# Reshaping a helical minibinder against a MerR-type protein

The starting design was a 77-residue minibinder whose two helices lay against a bacterial HTH MerR-type domain-containing protein.

Target sequence: MTIGKFSKITAISTYTLRYYEKKGLIHVNRDSAGRRDYCESDMEWVKFIQRLKETGMLLRDNRHYSELRYEGDATMGERMELLVFHRKSVVEEKKRWDEYLKNLDGKIAFYRDNIQ

Starting binder: MTLEEKKRLYERHKDLLEEKAEELRDPIKDLAEARAQGSDDEYIEEIREAVKERAEAFQERKQRYRDVAREYREALQ

Predicted starting complex, target first:
Amino acid sequence: MTIGKFSKITAISTYTLRYYEKKGLIHVNRDSAGRRDYCESDMEWVKFIQRLKETGMLLRDNRHYSELRYEGDATMGERMELLVFHRKSVVEEKKRWDEYLKNLDGKIAFYRDNIQ
Amino acid sequence: MTLEEKKRLYERHKDLLEEKAEELRDPIKDLAEARAQGSDDEYIEEIREAVKERAEAFQERKQRYRDVAREYREALQ
């Protein structure tokens, strides 16, 4: 599918899709006319890459992960290690929100006890 | 959270903010180049929309950084 169609389906601007390719996050096939030709597996890959960015993976780590993936199955262990390292950061962010929730629950309990 | 966990989160959010700043500078540079080359209005508008989107993302990330930095500073006291 064309970049315009892929942009609409993914809700990612054509500028950002070209930027992802320029930064090595995605490798996009070309048709016989030299135009970008996206497929279904590209959609799944882009969504995964965006999820990693949204959970706080830096672009340089995301590029390293992408390079390993395009090298093939021999790098599967290295790719897992990158995700395990990223998971630690996600856990720390979750702990911060768990503390916020605990504080909020305490405030709610205070009001509940003092209304009656 | 431990002080060391708060420090790591602060350092990560600092790195994320620096990355968002770089991501904003790229389309700003592209916009200036497109205007200097006399590129068509549709292409210039595409880049302008990217600048707007990334400026908003940068401001959002900046606020997250400020919150995490404040929490770390308070934990040092």
């Amino acid at each position: 599918m064309t970049i315009g169609k892929f942009s609409k389906i993914t809700a990612i601007s054509t500028y950002t899709l070209r930027y992802y390719e320029k930064k090595g996050l995605i490798h996009v096939n070309r048709d016989s006319a030299g135009r970008r030709d996206y497929c279904e597996s590209d959609m799944e890959w882009v969504k995964f890459i965006q999820r990693l960015k949204e959970t706080g993976m830096l672009l340089r780590d995301n590029r390293h992960y992408s390079e390993l993936r395009y090298e093939g199955d021999a790098t599967m262990g290295e790719r897992m290690e990158l995700l395990v390292f990223h998971r630690k950061s996600v856990v720390e962010e979750k702990k911060r929100w768990d503390e916020y929730l605990k504080n909020l629950d305490g405030k709610i309990a205070f009001y509940r006890d003092n209304i009656q | 959270m431990t002080l060391e966990e708060k420090k790591r989160l602060y350092e990560r959010h600092k790195d994320l903010l620096e990355e968002k700043a770089e991501e904003l500078r790229d389309p700003i540079k592209d916009l200036a180049e497109a205007r200097a080359q006399g590129s068509d209005d549709e292409y210039i508008e595409e880049i302008r929309e990217a600048v707007k989107e990334r400026a908003e993302a940068f401001q959002e990330r900046k606020q997250r950084y400020r919150d995490v930095a404040r929490e770390y500073r308070e934990a040092l006291q």

The binder's first helix ran from a charged target patch around Glu92, Lys95 and Arg96, across the Gly56–Leu58 loop, to Tyr19 and Tyr15. Its second helix returned past target Tyr15 to Arg96. All structures and binding effects here were computed, and only experiments could confirm them. Each variant carried one binder mutation and was compared with the current lead, initially the starting design.

## Around the target loop

The mutation p.Arg12Phe replaced an arginine that hydrogen-bonded to target Ser89 and the backbone of Gly56. Predicted affinity fell. Phenylalanine rested against both residues, but its ring could not supply those hydrogen bonds, which may explain the loss.

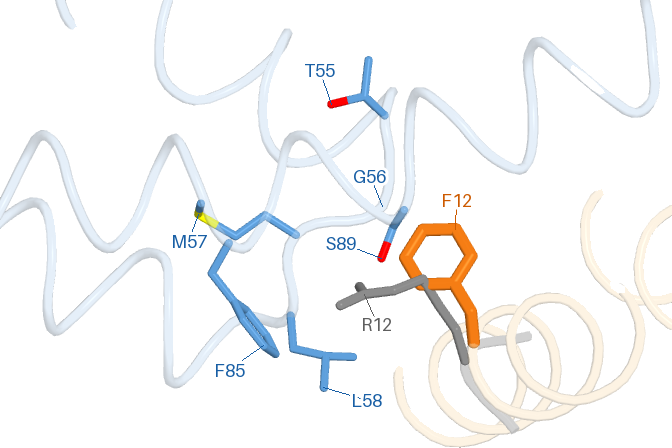
Binder p.Arg12Phe, with the old side chain gray and the new one orange, near target Gly56 and Ser89 in blue. Throughout, dashed lines are the polar contacts of just the one model drawn; the text follows the consensus of the predictions, so the two can differ.

In p.Glu19Lys, lysine replaced a glutamate that lay against target Leu58 and Leu59 and hydrogen-bonded to the Leu59 backbone. The predicted loss was large, and the binder could no longer be placed reliably. Lysine cannot accept a hydrogen bond from a backbone NH, and nearby target Lys53 and Arg60 probably repelled it.

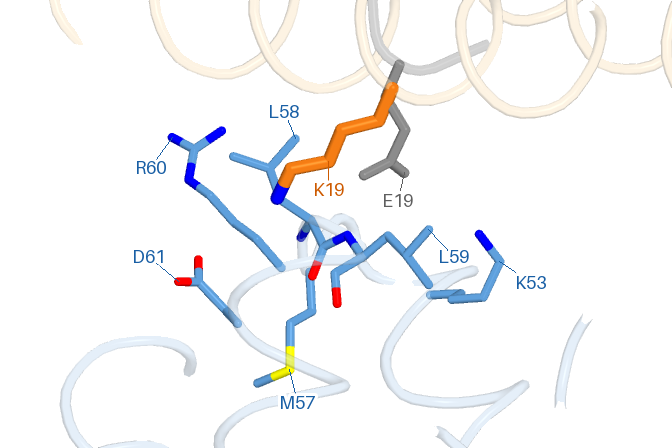
Binder p.Glu19Lys, overlaid on the earlier pose, near target Lys53, Leu58, Leu59 and Arg60.

## The two ends of the interface

On the second helix, p.Ala50Gly removed a methyl group that touched target Tyr15. Predicted affinity held steady. Glycine hardly reached the ring, while binder Glu53 gained hydrogen bonds to target Ser13 and Thr16, possibly compensating.

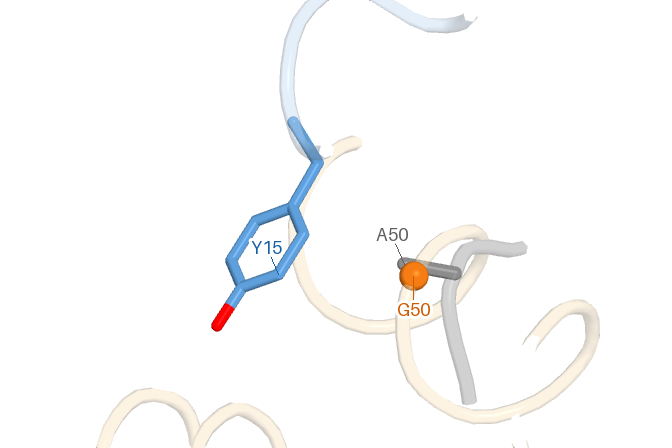
Binder p.Ala50Gly beside target Tyr15.

At the opposite end, p.Glu5Arg reversed the charge of a residue that formed a salt bridge with target Lys95. The modelled interaction got weaker. Arginine lay against target Glu92 and Lys95, and repulsion from the lysine was the likely cost.

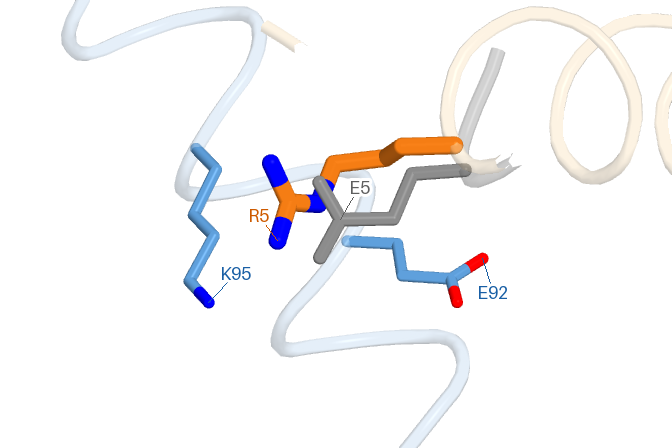
Binder p.Glu5Arg beside target Glu92 and Lys95.

The mutation p.Glu53Asp shortened a side chain that only grazed target Ser13. Its predicted effect was neutral. Aspartate made no consistent target contact, but there had apparently been little to lose.

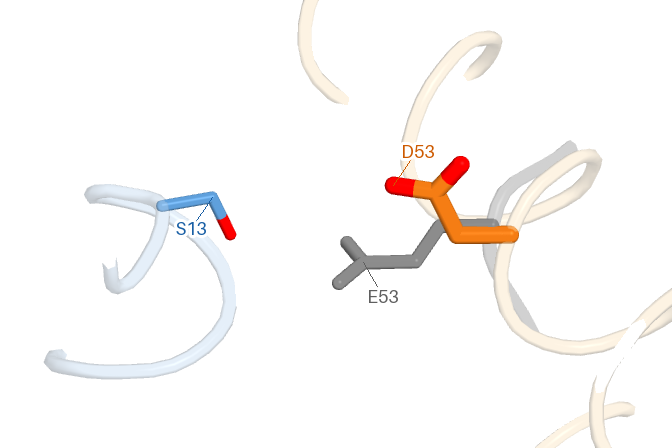
Binder p.Glu53Asp near target Ser13.

With p.Leu9Lys, a charged residue replaced a leucine nestled against target Glu93 and Arg96. This was computed to be unfavorable. Lysine instead formed a salt bridge with target Glu92, and binder Met1 lost its contacts with target Lys95, Arg96 and Glu99. The new ion pair probably did not repay the disrupted packing.

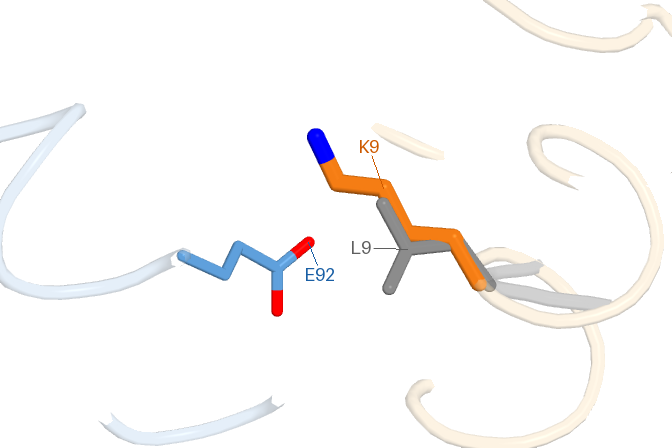
Binder p.Leu9Lys beside target Glu92, with the old binder overlaid on the new pose.

Another variant, p.Leu9Met, exchanged the same leucine beside target Glu93 and Arg96 for methionine. Predicted affinity was essentially unchanged. Methionine kept both contacts and also reached target Glu92. The site seemed to suit a nonpolar residue that could lie along the carbon stems of these charged side chains.

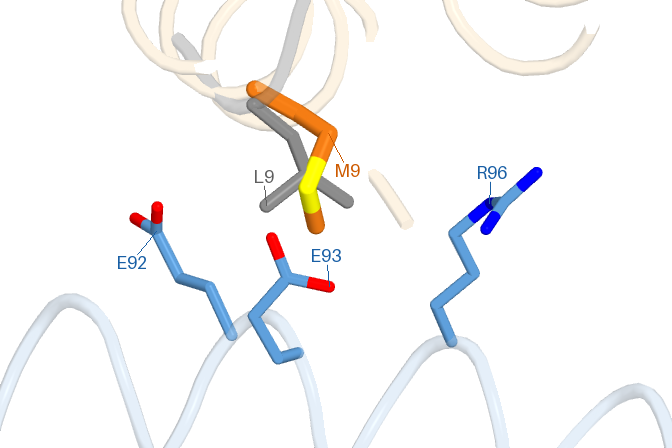
Binder p.Leu9Met among target Glu92, Glu93 and Arg96.

## Facing the target's lysines and arginines

The mutation p.Lys20Arg altered a residue close to the similarly charged target Lys53. There was no clear predicted gain or loss. Arginine added packing against that lysine, but presumably left the repulsion unresolved.

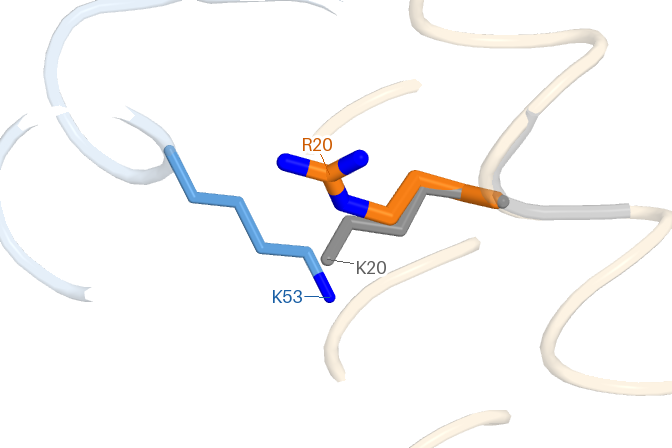
Binder p.Lys20Arg beside target Lys53.

In p.Glu71Gly, the binder gave up a side chain that formed a salt bridge with target Arg96 and a hydrogen bond with Tyr100. The modelled interaction was about as strong as before. Glycine had no lasting contact with the target, suggesting that these peripheral bonds contributed little, as often happens where water competes for polar groups.

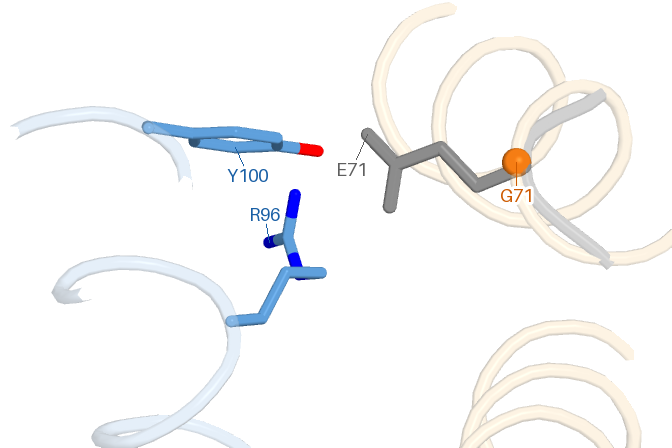
Binder p.Glu71Gly near target Arg96 and Tyr100.

Nearby, p.Val68Ile enlarged a valine resting on target Arg96. It was computed to be neutral. Isoleucine touched the same residue, and its extra carbon apparently found nothing more to engage.

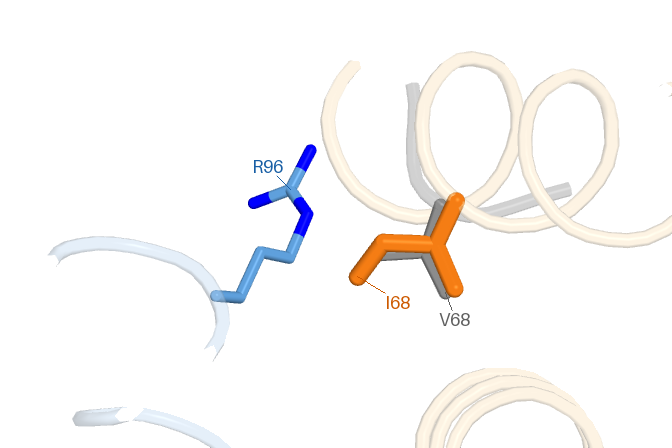
Binder p.Val68Ile beside target Arg96.

The mutation p.Glu5Gln removed the charge from the glutamate paired with target Lys95. Predicted affinity stayed level. Glutamine only brushed target Glu92 and Lys95, so the salt bridge looked dispensable. The earlier penalty for arginine therefore more likely came from adding a bulky positive group than from removing the acid.

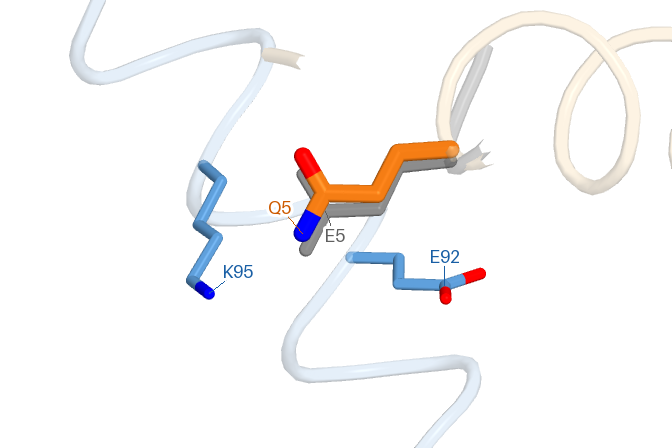
Binder p.Glu5Gln near target Glu92 and Lys95.

Farther along, p.Glu23Arg replaced a glutamate that leaned on target Tyr19 and formed a salt bridge with Lys53. The predicted effect was negative. Arginine lost the tyrosine contact and put a positive charge beside the lysine, and either change could have contributed.

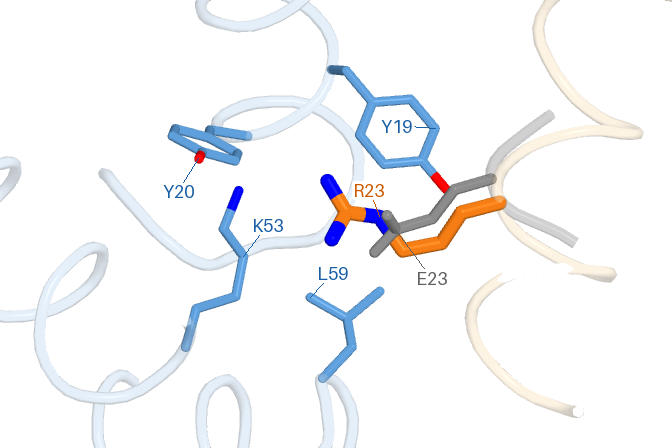
Binder p.Glu23Arg near target Tyr19 and Lys53.

The mutation p.Glu19Asp shortened the glutamate that touched target Leu58 and Leu59 and bonded to the latter's backbone. Predicted affinity rose, and this variant became the current lead. Aspartate gave up Leu58 but kept the packing and hydrogen bond at Leu59, while binder Glu22 gained a salt bridge with target Lys23. Taken with the lysine result, this suggested that the site favored an acid, and that a shorter, less flexible one held the backbone at lower cost.

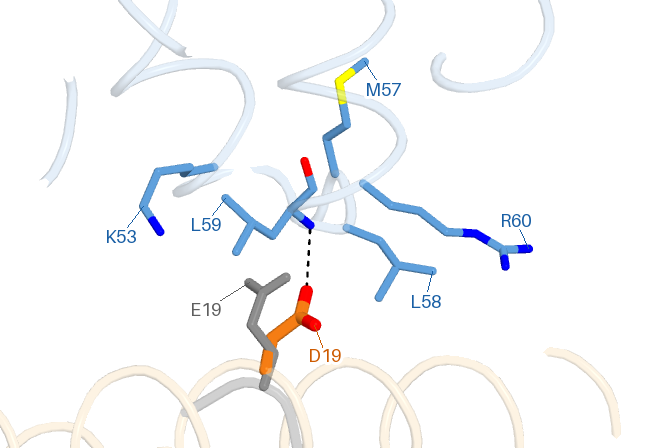
Binder p.Glu19Asp near target Lys53, Leu58, Leu59 and Arg60.

With binder Asp19 carried forward, p.Val68Ala trimmed the valine lying against target Arg96. Predicted affinity hardly moved. Alanine scarcely reached the arginine, implying, as isoleucine had, that size mattered little here.

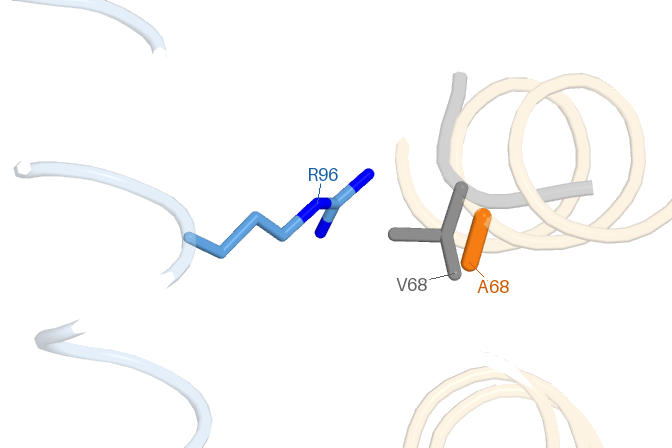
Binder p.Val68Ala near target Arg96.

Next door, p.Asp67Gln changed an aspartate in marginal contact with target Arg96. The predicted effect was negligible. Glutamine merely skimmed target Arg96 and Tyr100, probably too lightly to matter.

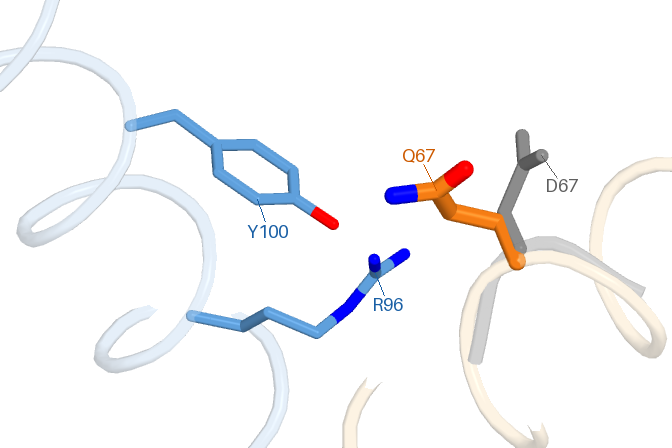
Binder p.Asp67Gln near target Arg96 and Tyr100.

## The tyrosine patch and the opposite rim

The mutation p.Asp30Val replaced an aspartate that touched and hydrogen-bonded to target Tyr15. Modelled binding strength remained similar. Valine made only glancing contact with target Tyr15 and Lys22. Binder Asp26 shifted its polar bonds to those residues from target Tyr19 and Lys23, perhaps filling the gap.

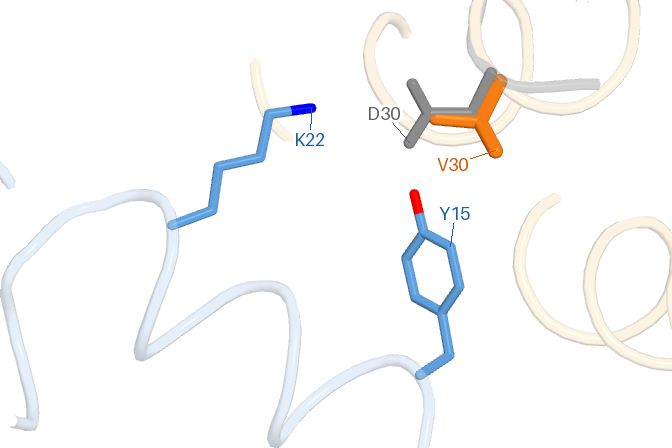
Binder p.Asp30Val near target Tyr15 and Lys22.

In p.Pro27Ala, alanine replaced a proline within the first helix that sat against target Tyr15. The result was a predicted gain, making this variant the current lead. Alanine kept the tyrosine contact. Binder Glu46 gained packing and a backbone hydrogen bond at target Thr14, while losing its salt bridge with target Arg18. That exchange did not clearly explain the gain. A plausible cause was a more regular helix, since alanine supplies the backbone NH that proline lacks.

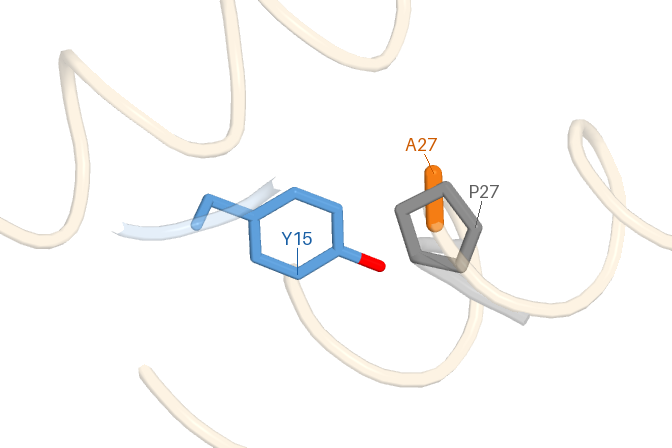
Binder p.Pro27Ala beside target Tyr15.

The mutation p.Ala27Tyr then put an aromatic ring in place of that alanine against target Tyr15. Predicted affinity dropped. The new tyrosine touched target Tyr15 and Tyr19 and hydrogen-bonded to Thr16, but binder Arg54 lost its own contacts with target Tyr15 and Thr16. The ring seemed to have made its contacts by displacing a useful neighbor.

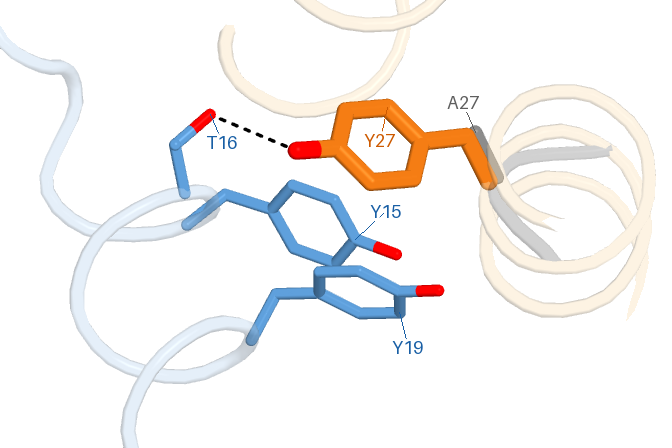
Binder p.Ala27Tyr among target Tyr15, Thr16 and Tyr19.

On the binder carrying Asp19 and Ala27, p.Val68Ala again shortened the valine touching target Arg96. The predicted effect was neutral, and valine stayed. Alanine had only faint contact with the arginine, which suggested that this packing was dispensable in both backgrounds.

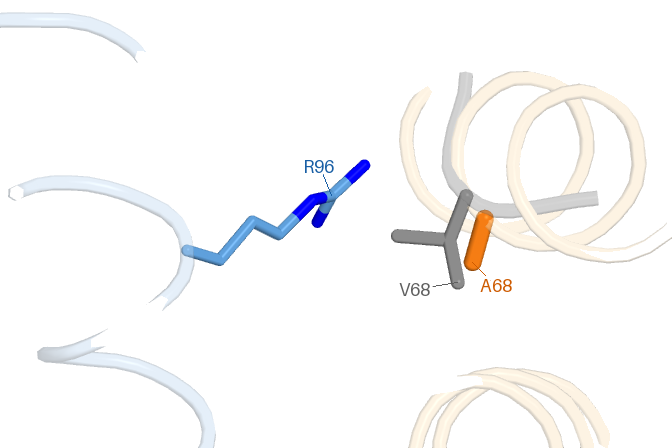
Binder p.Val68Ala beside target Arg96.

## The interface as a whole

The best design overall carried p.Glu19Asp and p.Pro27Ala, with a confidently modelled interface and higher predicted affinity than the start.

Final binder: MTLEEKKRLYERHKDLLEDKAEELRDAIKDLAEARAQGSDDEYIEEIREAVKERAEAFQERKQRYRDVAREYREALQ

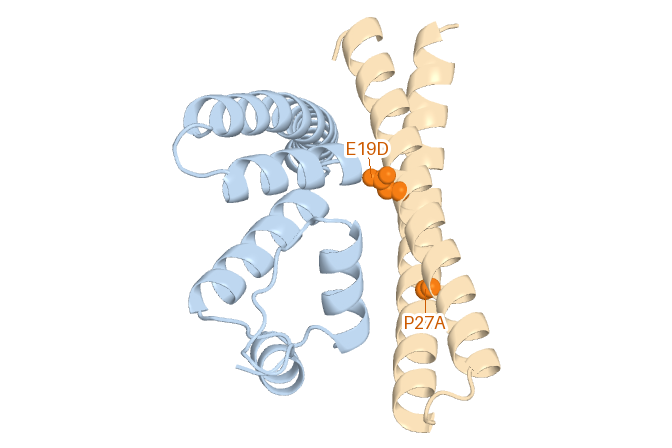
The final complex, with the target pale blue, the binder pale orange, and the side chains from p.Glu19Asp and p.Pro27Ala as orange spheres.

The predictions favored an interface carried mainly by the binder's first helix. At its center, they preferred a short acid at position 19 to meet the target Leu59 backbone, and glutamate over arginine at 23, facing target Lys53. Binder position 9 suited a nonpolar side chain, leucine or methionine, while 12 did better with hydrogen-bonding arginine than with phenylalanine. At 27, they favored a small, helix-friendly residue that touched target Tyr15 and left room for binder Arg54.

Binder positions 20, 30, 50, 53, 67, 68 and 71 tolerated the substitutions tried, without predicted benefit. The predictions argued against positive charge at binder positions 5, 9, 23 and especially 19, and against proline or a bulky ring at 27.